A protein surface that mixes hydrocarbon with amides and charges sets a binder two tasks: to shield the nonpolar groups from water, and to leave each polar group either solvated or suitably paired. The site considered here, on a bacterial PIN domain-containing protein, was such a mixture, assembled from helices and their adjoining loops. All structures and binding outcomes described below were computed, not measured.

The target sequence was: MKFYAVIDTNVIVSALLKWNSVPGVVLQAVFNGFVVPVYNDEILNEYRNVLNRPKFGFSSELISETISQIESLGVMENALETVAEAMPDPKDIVFYSIALSHGKTAETHLVTGNVKHFPANPIVVTPRQMLDILCM

The starting binder, a helical miniprotein of 87 residues, was: NNSFFLTNAEFAEELQKLLEKPKIDEEMMLFLLGAIAQFMESEEFEEISEEDQEKWREVFERGMEIFEERFGRKVTAEEALEFLASR

Predicted complex (target, then binder):
């Protein structure tokens, strides 16, 4: 069975800050082909904007290689599913909407450290829960 | 559930739980063993306590035992690291 996931930007940030961590293992699972990342242009732009914040200290080469790998290994989902639920942070809407939309055709999760920012839906999982799913 | 950065001991425990799952396939086990071996080669590993270092060695050794029991062949740290590096 193939697993698809929309990956919250903070999971990528956490992985790059500490590679030997649960979020780091999730990103490594993406790079090793166990998880197919799902995105659209808005999500990719969010990755670029956040990863380039000076406070993180990531090199431009690391940022570009990380995003290029996600693009190369993943799939573009352009259809936006309507989201009835309110979310505290409007930027989170597109992540959830894309995960719902791709979920119509394949098992798709939204991987985030902040599950409480999203509607109560089993597709919304923590990095640790994503590893559980991969090992079932 | 908001546990991005576990302690090193907690991280070892979580990886051990994953390795012991009864339906885990060979490639996923190699991947997890590779992630463990990668940490054990890191500078951070040299900085944790001897007790925590021994915990990591035990998790890795147990993972290799499980691998052999389930897949009928031995696996080495070198093989697991090569699998991880291959993408």
């Amino acid at each position: 069975m193939k697993f698809y996931a929309v990956i919250d930007t903070n999971v990528i940030v956490s992985a790059l800050l500490k590679w030997n961590s649960v979020p780091g293992v999730v990103l490594q699972a993406v790079f090793n082909g166990f998880v197919v990342p799902v995105y659209n242009d808005e999500i990719l732009n969010e990755y670029r904007n956040v990863l380039n914040r000076p406070k993180f200290g990531f090199s431009s080469e690391l940022i570009s290689e990380t995003i290029s790998q996600i693009e190369s290994l993943g799939v573009m989902e352009n259809a936006l599913e309507t989201v009835a639920e309110a979310m505290p942070d409007p930027k989170d809407i597109v992540f959830y909407s894309i995960a719902l939309s791709h979920g119509k055709t394949a098992e798709t999760h939204l991987v985030t450290g902040n599950v409480k920012h999203f509607p109560a839906n089993p597709i919304v999982v923590t990095p640790r829960q994503m590893l559980d799913i991969l090992c079932m | 559930n908001n546990s991005f950065f576990l302690t090193n001991a907690e991280f070892a425990e979580e990886l051990q739980k994953l390795l012991e799952k009864p339906k885990i396939d060979e490639e996923m086990m190699l991947f997890l063993l590779g992630a463990i071996a990668q940490f054990m080669e890191s500078e951070e590993f040299e900085e944790i306590s001897e007790e925590d270092q021994e915990k990591w060695r035990e998790v890795f050794e147990r993972g290799m035992e499980i691998f052999e029991e389930r897949f009928g062949r031995k696996v080495t740290a070198e093989e697991a690291l090569e699998f991880l590096a291959s993408r």

The binder's first helix lay against the target's N20 to V25 stretch and against the helix carrying R128 and C135. Its second helix ran past the target's Q28, N32 and F34. In each round, a script applied one or more mutations to the best design so far, called the reference, and the variant was compared with it.

Round 1 introduced F31I, which was predicted to destabilize the complex severely. From the binder's second helix, F31 had rested against the target's V25, Q28, A29, N32 and F34, and with isoleucine no reliable binding pose emerged. A smaller, branched side chain probably could not cover the surface spanned by a flat ring, so hydrophobicity alone seemed insufficient here.

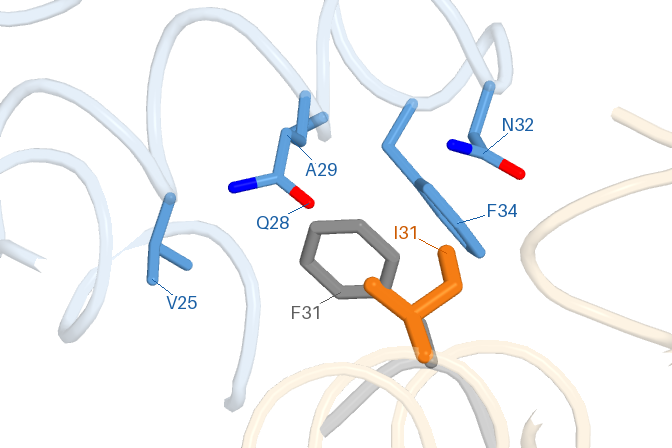
F31I, overlaid on the reference pose near target V25, Q28, A29, N32 and F34, with the old side chain in gray, the new one in orange and target residues in blue. In every panel, a dashed line is a polar contact in that particular model; the discussion ignores those that don't recur across predictions.

Round 2 combined F11H, F31T and S42H, and was expected to hurt badly. Binder F11, in the first helix, had lain against target N20, S21, V22 and V25, while the loop residue S42 only grazed N20. The variant could not be placed with confidence. Making both phenylalanine positions more polar was a plausible cause, and round 1 cast suspicion on F31T, but the effects could not be separated.

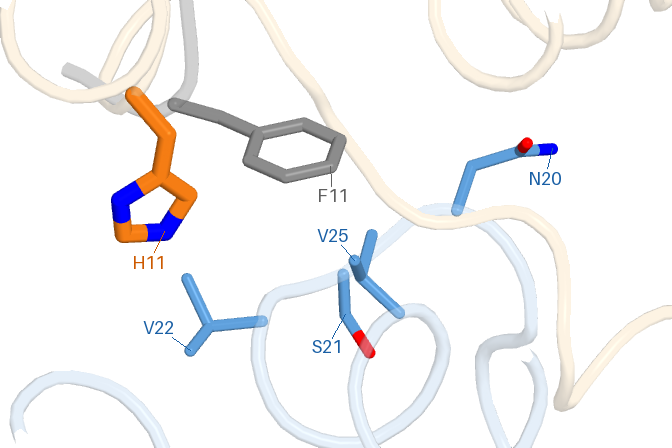
F11H, overlaid on the reference pose near target N20, S21, V22 and V25.

In round 3, F5M, L6A and M28F together left predicted affinity about the same. In the binder's N-terminal loop, position 5 lost its hold on target S14, K18 and S21, and position 6 its faint touch on V22. In the second helix, F28 met target F34, L134 and C135 just as methionine had, and binder I24 gained a backbone hydrogen bond to C135. The nonpolar patch apparently accepted a ring, though gains and losses may have cancelled.

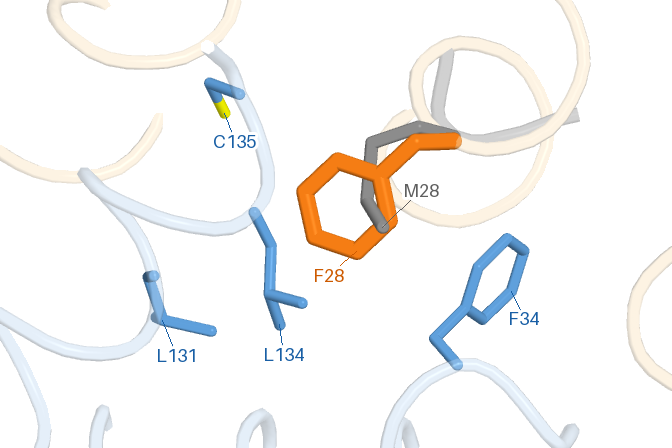
M28F beside target F34, L131, L134 and C135.

N2H, in round 4, was expected neither to help nor to hurt. The asparagine near the binder's N-terminus had no lasting partner, whereas histidine reached target L17. A contact made by a presumably mobile chain end may repay little more than the cost of holding it still.

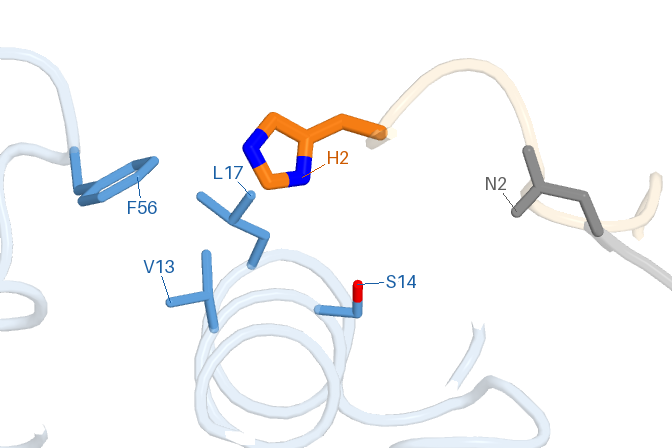
N2H near target V13, S14, L17 and F56, with the old binder overlaid on the new pose.

Round 5 tested L32I, and the variant was inferior by the score. Binder L32, in the second helix, had only brushed target V25 and C135, and isoleucine kept neither contact steadily. So small a loss hardly explained the result. Isoleucine branches closer to the backbone, which may have suited the helix less well or disturbed the neighboring binder F31.

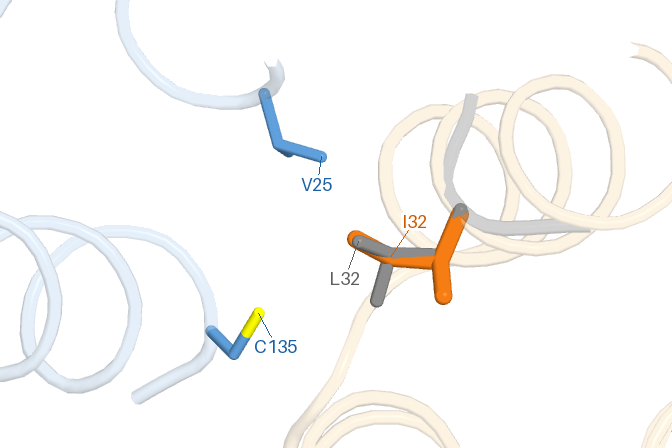
L32I near target V25 and C135.

The E27Q mutation of round 6 was predicted to stabilize the complex. Both glutamate and glutamine, early in the binder's second helix, leaned on target F34, so the contacts did not reveal the reason. A neutral amide is easier to strip of water than a carboxylate, and may therefore have sat more comfortably beside an aromatic ring. This variant became the reference.

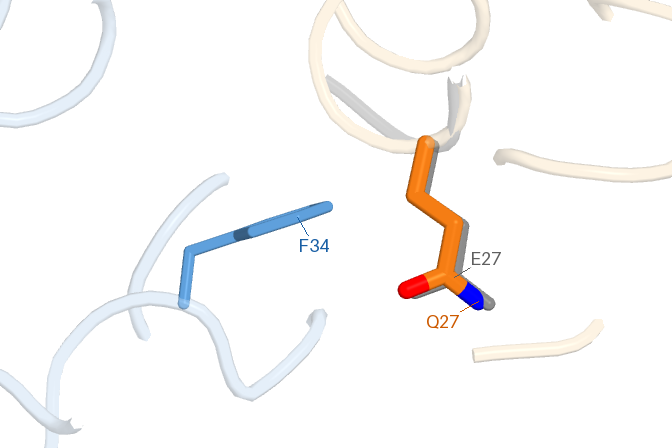
E27Q beside target F34.

With S3E in round 7, predicted binding was essentially unchanged. Serine in the binder's N-terminal loop had no regular contact, while glutamate lay against target V22 and hydrogen-bonded to the backbone of R128. Binder F4 gained contact with target S14, but F5 let go of S14, K18 and S21. The loop seemed to have traded one arrangement for an equivalent one, and the mutation was not kept.

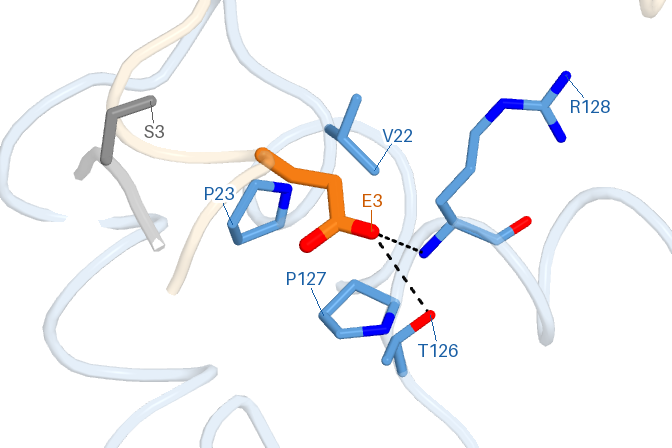
S3E near target V22, P23, T126, P127 and R128, with the old binder overlaid on the new pose.

Round 8 made F11M, which was level with the reference by the score. Methionine retained target N20, S21 and V22 but no longer reached V25. Elsewhere, binder W56 settled against target N20, binder Q38 moved its hydrogen bond from target Q28 to W19, and binder E14 stopped packing against R128. A flexible nonpolar chain could apparently stand in for this ring, but the reference stayed as it was.

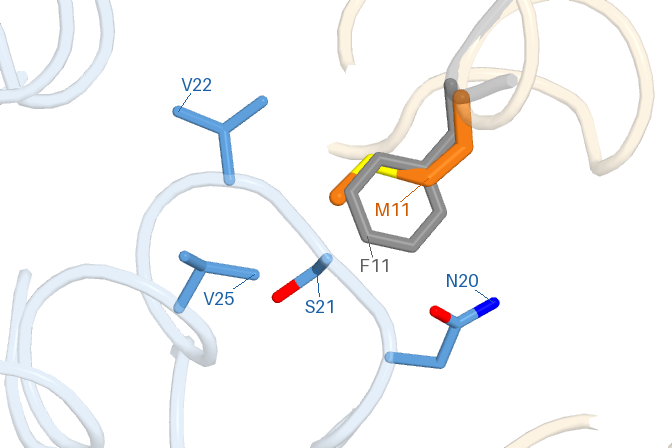
F11M beside target N20, S21, V22 and V25.

L18K, L32S and F83L, combined in round 9, were expected to reduce affinity sharply. Binder L18, in the first helix, had fitted against target R128, L131 and C135. Binder L32 had skimmed V25 and C135, and F83, in the fifth helix, had met F34. No dependable pose remained. Lysine would have brought a positive charge close to an arginine and a leucine, but the smaller side chains at the other positions could also have been responsible.

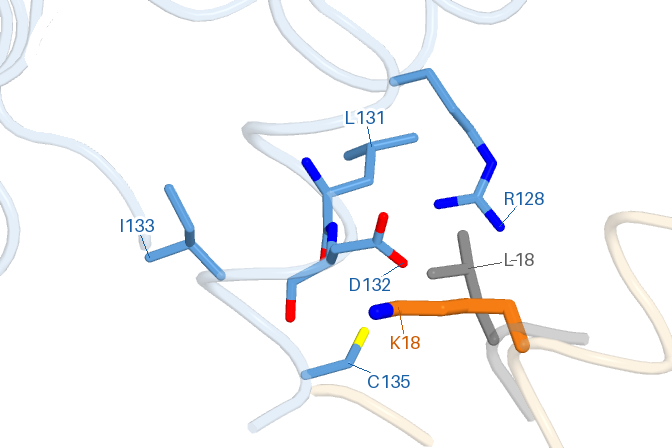
L18K, overlaid on the reference pose near target R128, L131, D132, I133 and C135.

Round 10 joined S3E, F11M and A35V, a combination predicted to boost binding. This time binder E3 found no stable partner, while M11 again covered target N20, S21 and V22. As in round 8, binder W56 gained target N20 and E14 lost its packing on R128. In the second helix, A35 had lightly touched target N20 and V25, and valine lightly touched V25 and Q28.

Since S3E and F11M had each been neutral alone, the added bulk of valine was a tempting explanation. A35V had not been tested by itself, however, and the mutations may have acted together. All three were carried into the new reference.

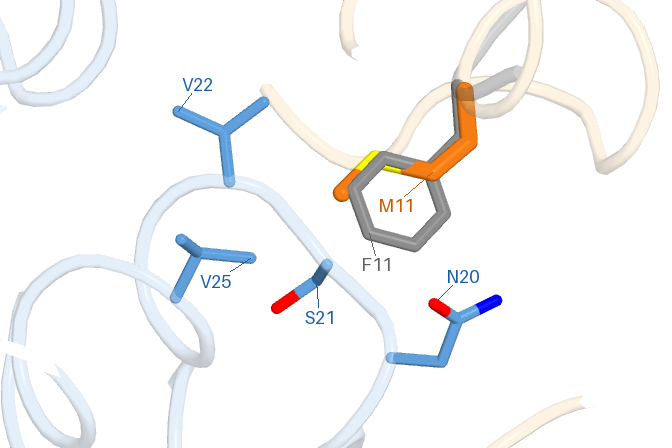
F11M, as part of the combined variant, beside target N20, S21, V22 and V25.

In round 11, N1S, M11L and I24L made no appreciable difference to the predicted stability of the complex. The binder's first residue gave up a glancing contact with target G113, L11 held N20 and S21 but not V22, and the loop residue L24 rested on C135 as isoleucine had. Binder E3 picked up target T126 and R128, and F4 picked up P127. Positions 11 and 24 seemed to tolerate exchanges among sizeable nonpolar residues.

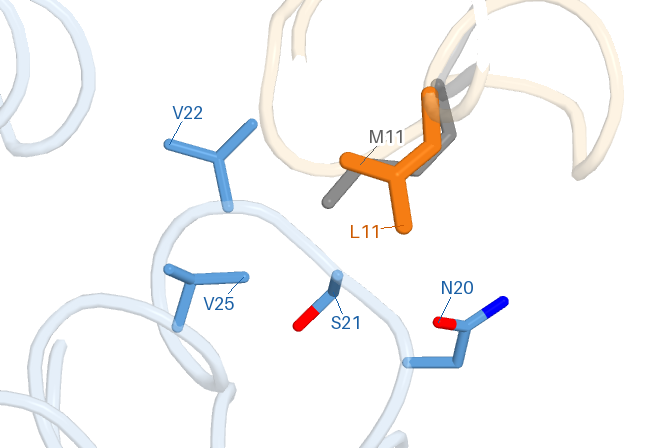
M11L beside target N20, S21, V22 and V25.

Expected affinity also held steady under N1S, F39Y and E44D in round 12. Serine again lost target G113, and Y39, in the second helix, kept the ring contact with target N20. In the third helix, the shorter aspartate no longer formed the salt bridge that E44 had made to target K18. Binder L6 gained a backbone hydrogen bond to K18, and Q38 lost its bond to target Q28. Either the salt bridge was worth little, as is common near solvent, or other changes offset its loss.

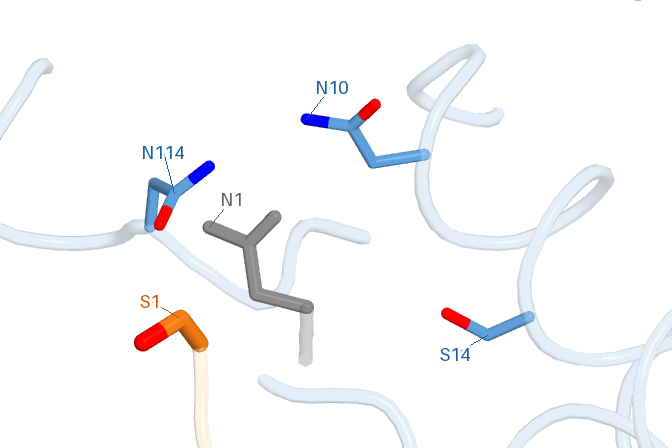
N1S near target N10, S14 and N114.

Round 13 brought F39Y, W56Y and M64F, with no clear change in predicted binding. Binder Y39 stayed against target N20, and in the fourth helix Y56 hydrogen-bonded to that asparagine where tryptophan had packed on it. Position 64 stayed clear of the target. Binder V35 pressed closer to target Q28, and Q38 switched from Q28 to W19. The surroundings of N20 appeared to have room for hydroxyl groups without rewarding them.

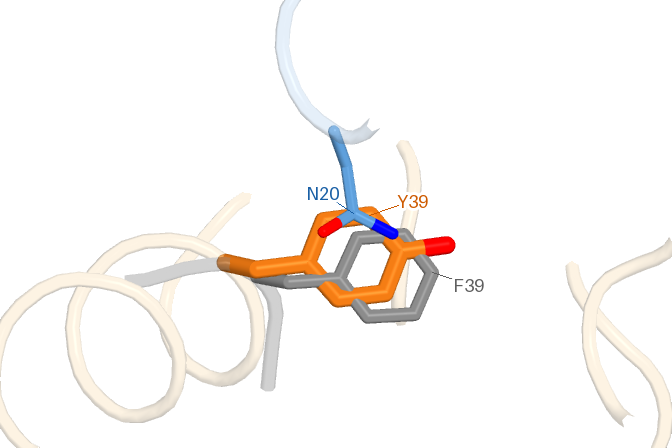
F39Y beside target N20.

Q38L, in round 14, was neither superior nor inferior by the score. Glutamine in the binder's second helix had hydrogen-bonded to target Q28, whereas leucine merely skirted W19 and Q28. That bond had already come and gone in other neutral variants, and was probably little better than the bonds both amides could make with water.

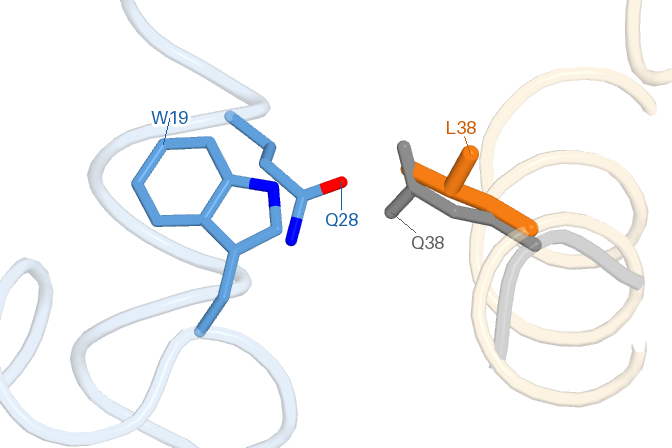
Q38L near target W19 and Q28.

Round 15 introduced M28D, which was predicted to diminish binding greatly. Binder M28 had filled the patch formed by target F34, L134 and C135, and aspartate scarcely reached F34 and L134. The salt bridge from binder E44 to target K18 also disappeared. A short, charged side chain probably left the patch poorly covered while losing some of its own hydration. This reading fitted round 3, where a large nonpolar replacement had been tolerated.

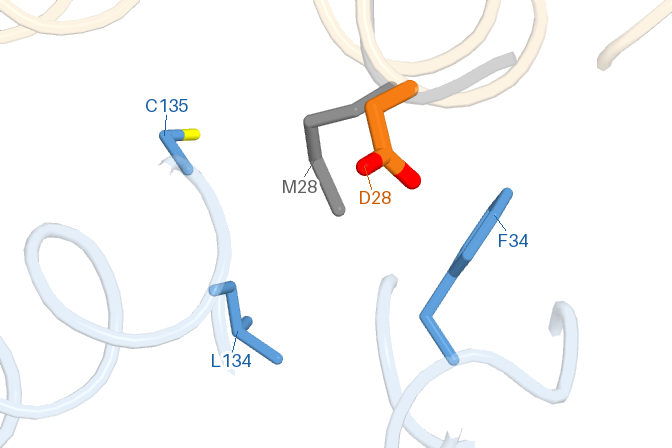
M28D beside target F34, L134 and C135.

The trio of L15V, I24S and R87T in round 16 was expected to hurt a great deal. Binder L15, in the first helix, had just reached target V25, and I24 had covered C135. The C-terminal R87 had lain along target N32 and hydrogen-bonded to its backbone. The variant yielded no trustworthy pose. Every mutation shortened a side chain, and lost nonpolar bulk at positions 15 and 24 may have loosened the interface or the binder's own fold, but none could be singled out.

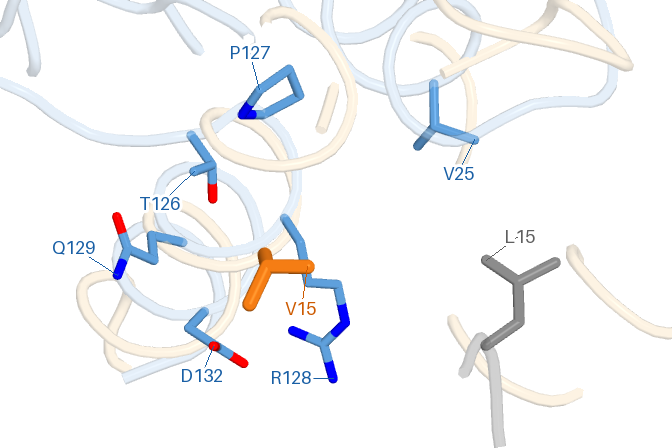
L15V, overlaid on the reference pose near target V25, T126, P127, R128, Q129 and D132.

Round 17 tested W56Y alone, and predicted affinity hardly moved. As in round 13, tyrosine replaced packing on target N20 with a hydrogen bond, and binder Q38 turned from target Q28 to W19. The two ways of engaging the asparagine appeared to be of similar value.

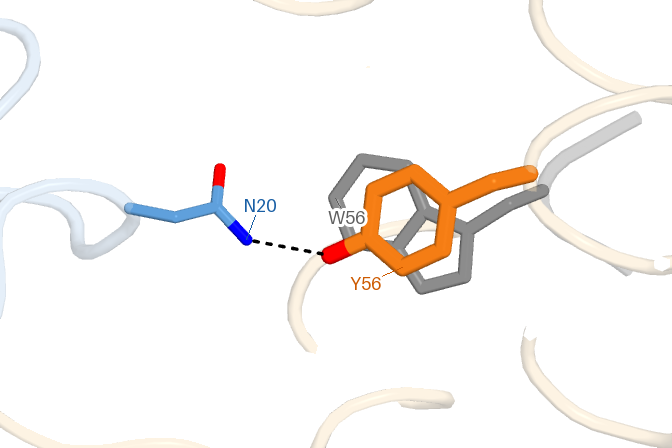
W56Y beside target N20.

R87H, in round 18, was predicted neither to stabilize nor to destabilize the complex. Histidine gave up the hydrogen bond to the backbone of target N32 but lay against the target's F31 and N32. At the binder's other end, E3 bonded to target T126 and F4 met V11 and P127. Arginine was thus not required here, although this did not establish whether the smaller threonine of round 16 had been harmless.

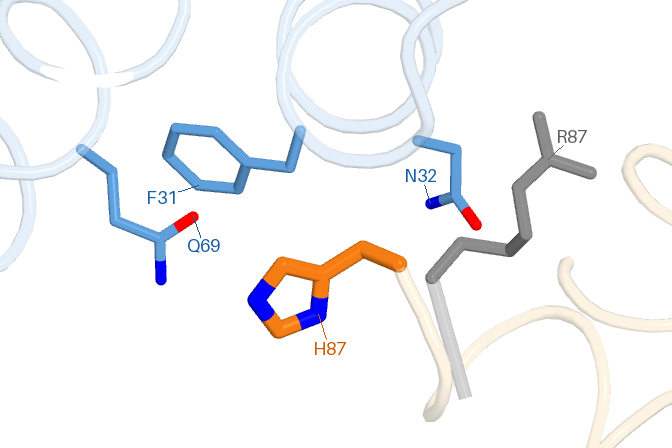
R87H near target F31, N32 and Q69.

The best design overall was the reference established in round 10, which carried S3E, F11M, E27Q and A35V. It was superior to the start by the score, and its interface was modelled with confidence.

Its sequence was: NNEFFLTNAEMAEELQKLLEKPKIDEQMMLFLLGVIAQFMESEEFEEISEEDQEKWREVFERGMEIFEERFGRKVTAEEALEFLASR

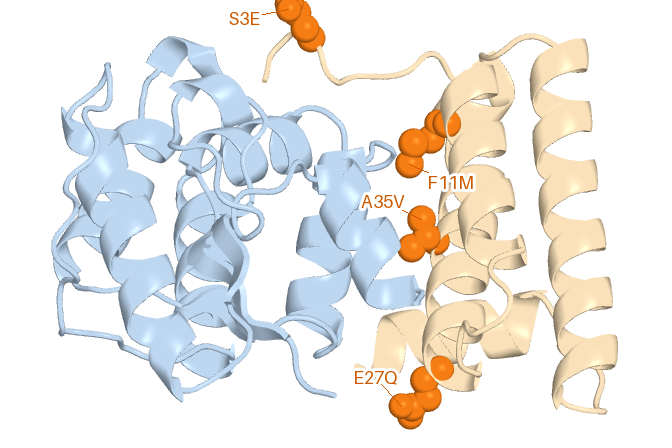
The final complex, with the target in pale blue, the binder in pale orange and the side chains that differ from the start as orange spheres.

Taken together, the predictions favored a binder that covered the target's nonpolar surface around V25, F34, L131, L134 and C135. The clearest preferences were for phenylalanine at binder position 31 and a large hydrophobic residue at 28. Leucine was preferred to isoleucine at 32, and neutral glutamine to glutamate at 27, beside target F34. Binder L15, L18, F83 and a branched hydrophobic residue at 24 seemed worth retaining, although that evidence came from combined mutations, as did the case for V35.

Near target N20, the predictions allowed more freedom: phenylalanine, methionine or leucine at binder position 11, and either of the aromatic residues tried at 39 and at 56. Changing the polar contacts of binder positions 38, 44 and 87, or adding contacts from the N-terminal loop, brought no clear predicted gain. The salt bridges from binder E14 and K21 to target R128 and D132 persisted in the final design but were never tested directly. What the predictions most disfavored was shrinking the central hydrophobic side chains or replacing them with polar or charged ones.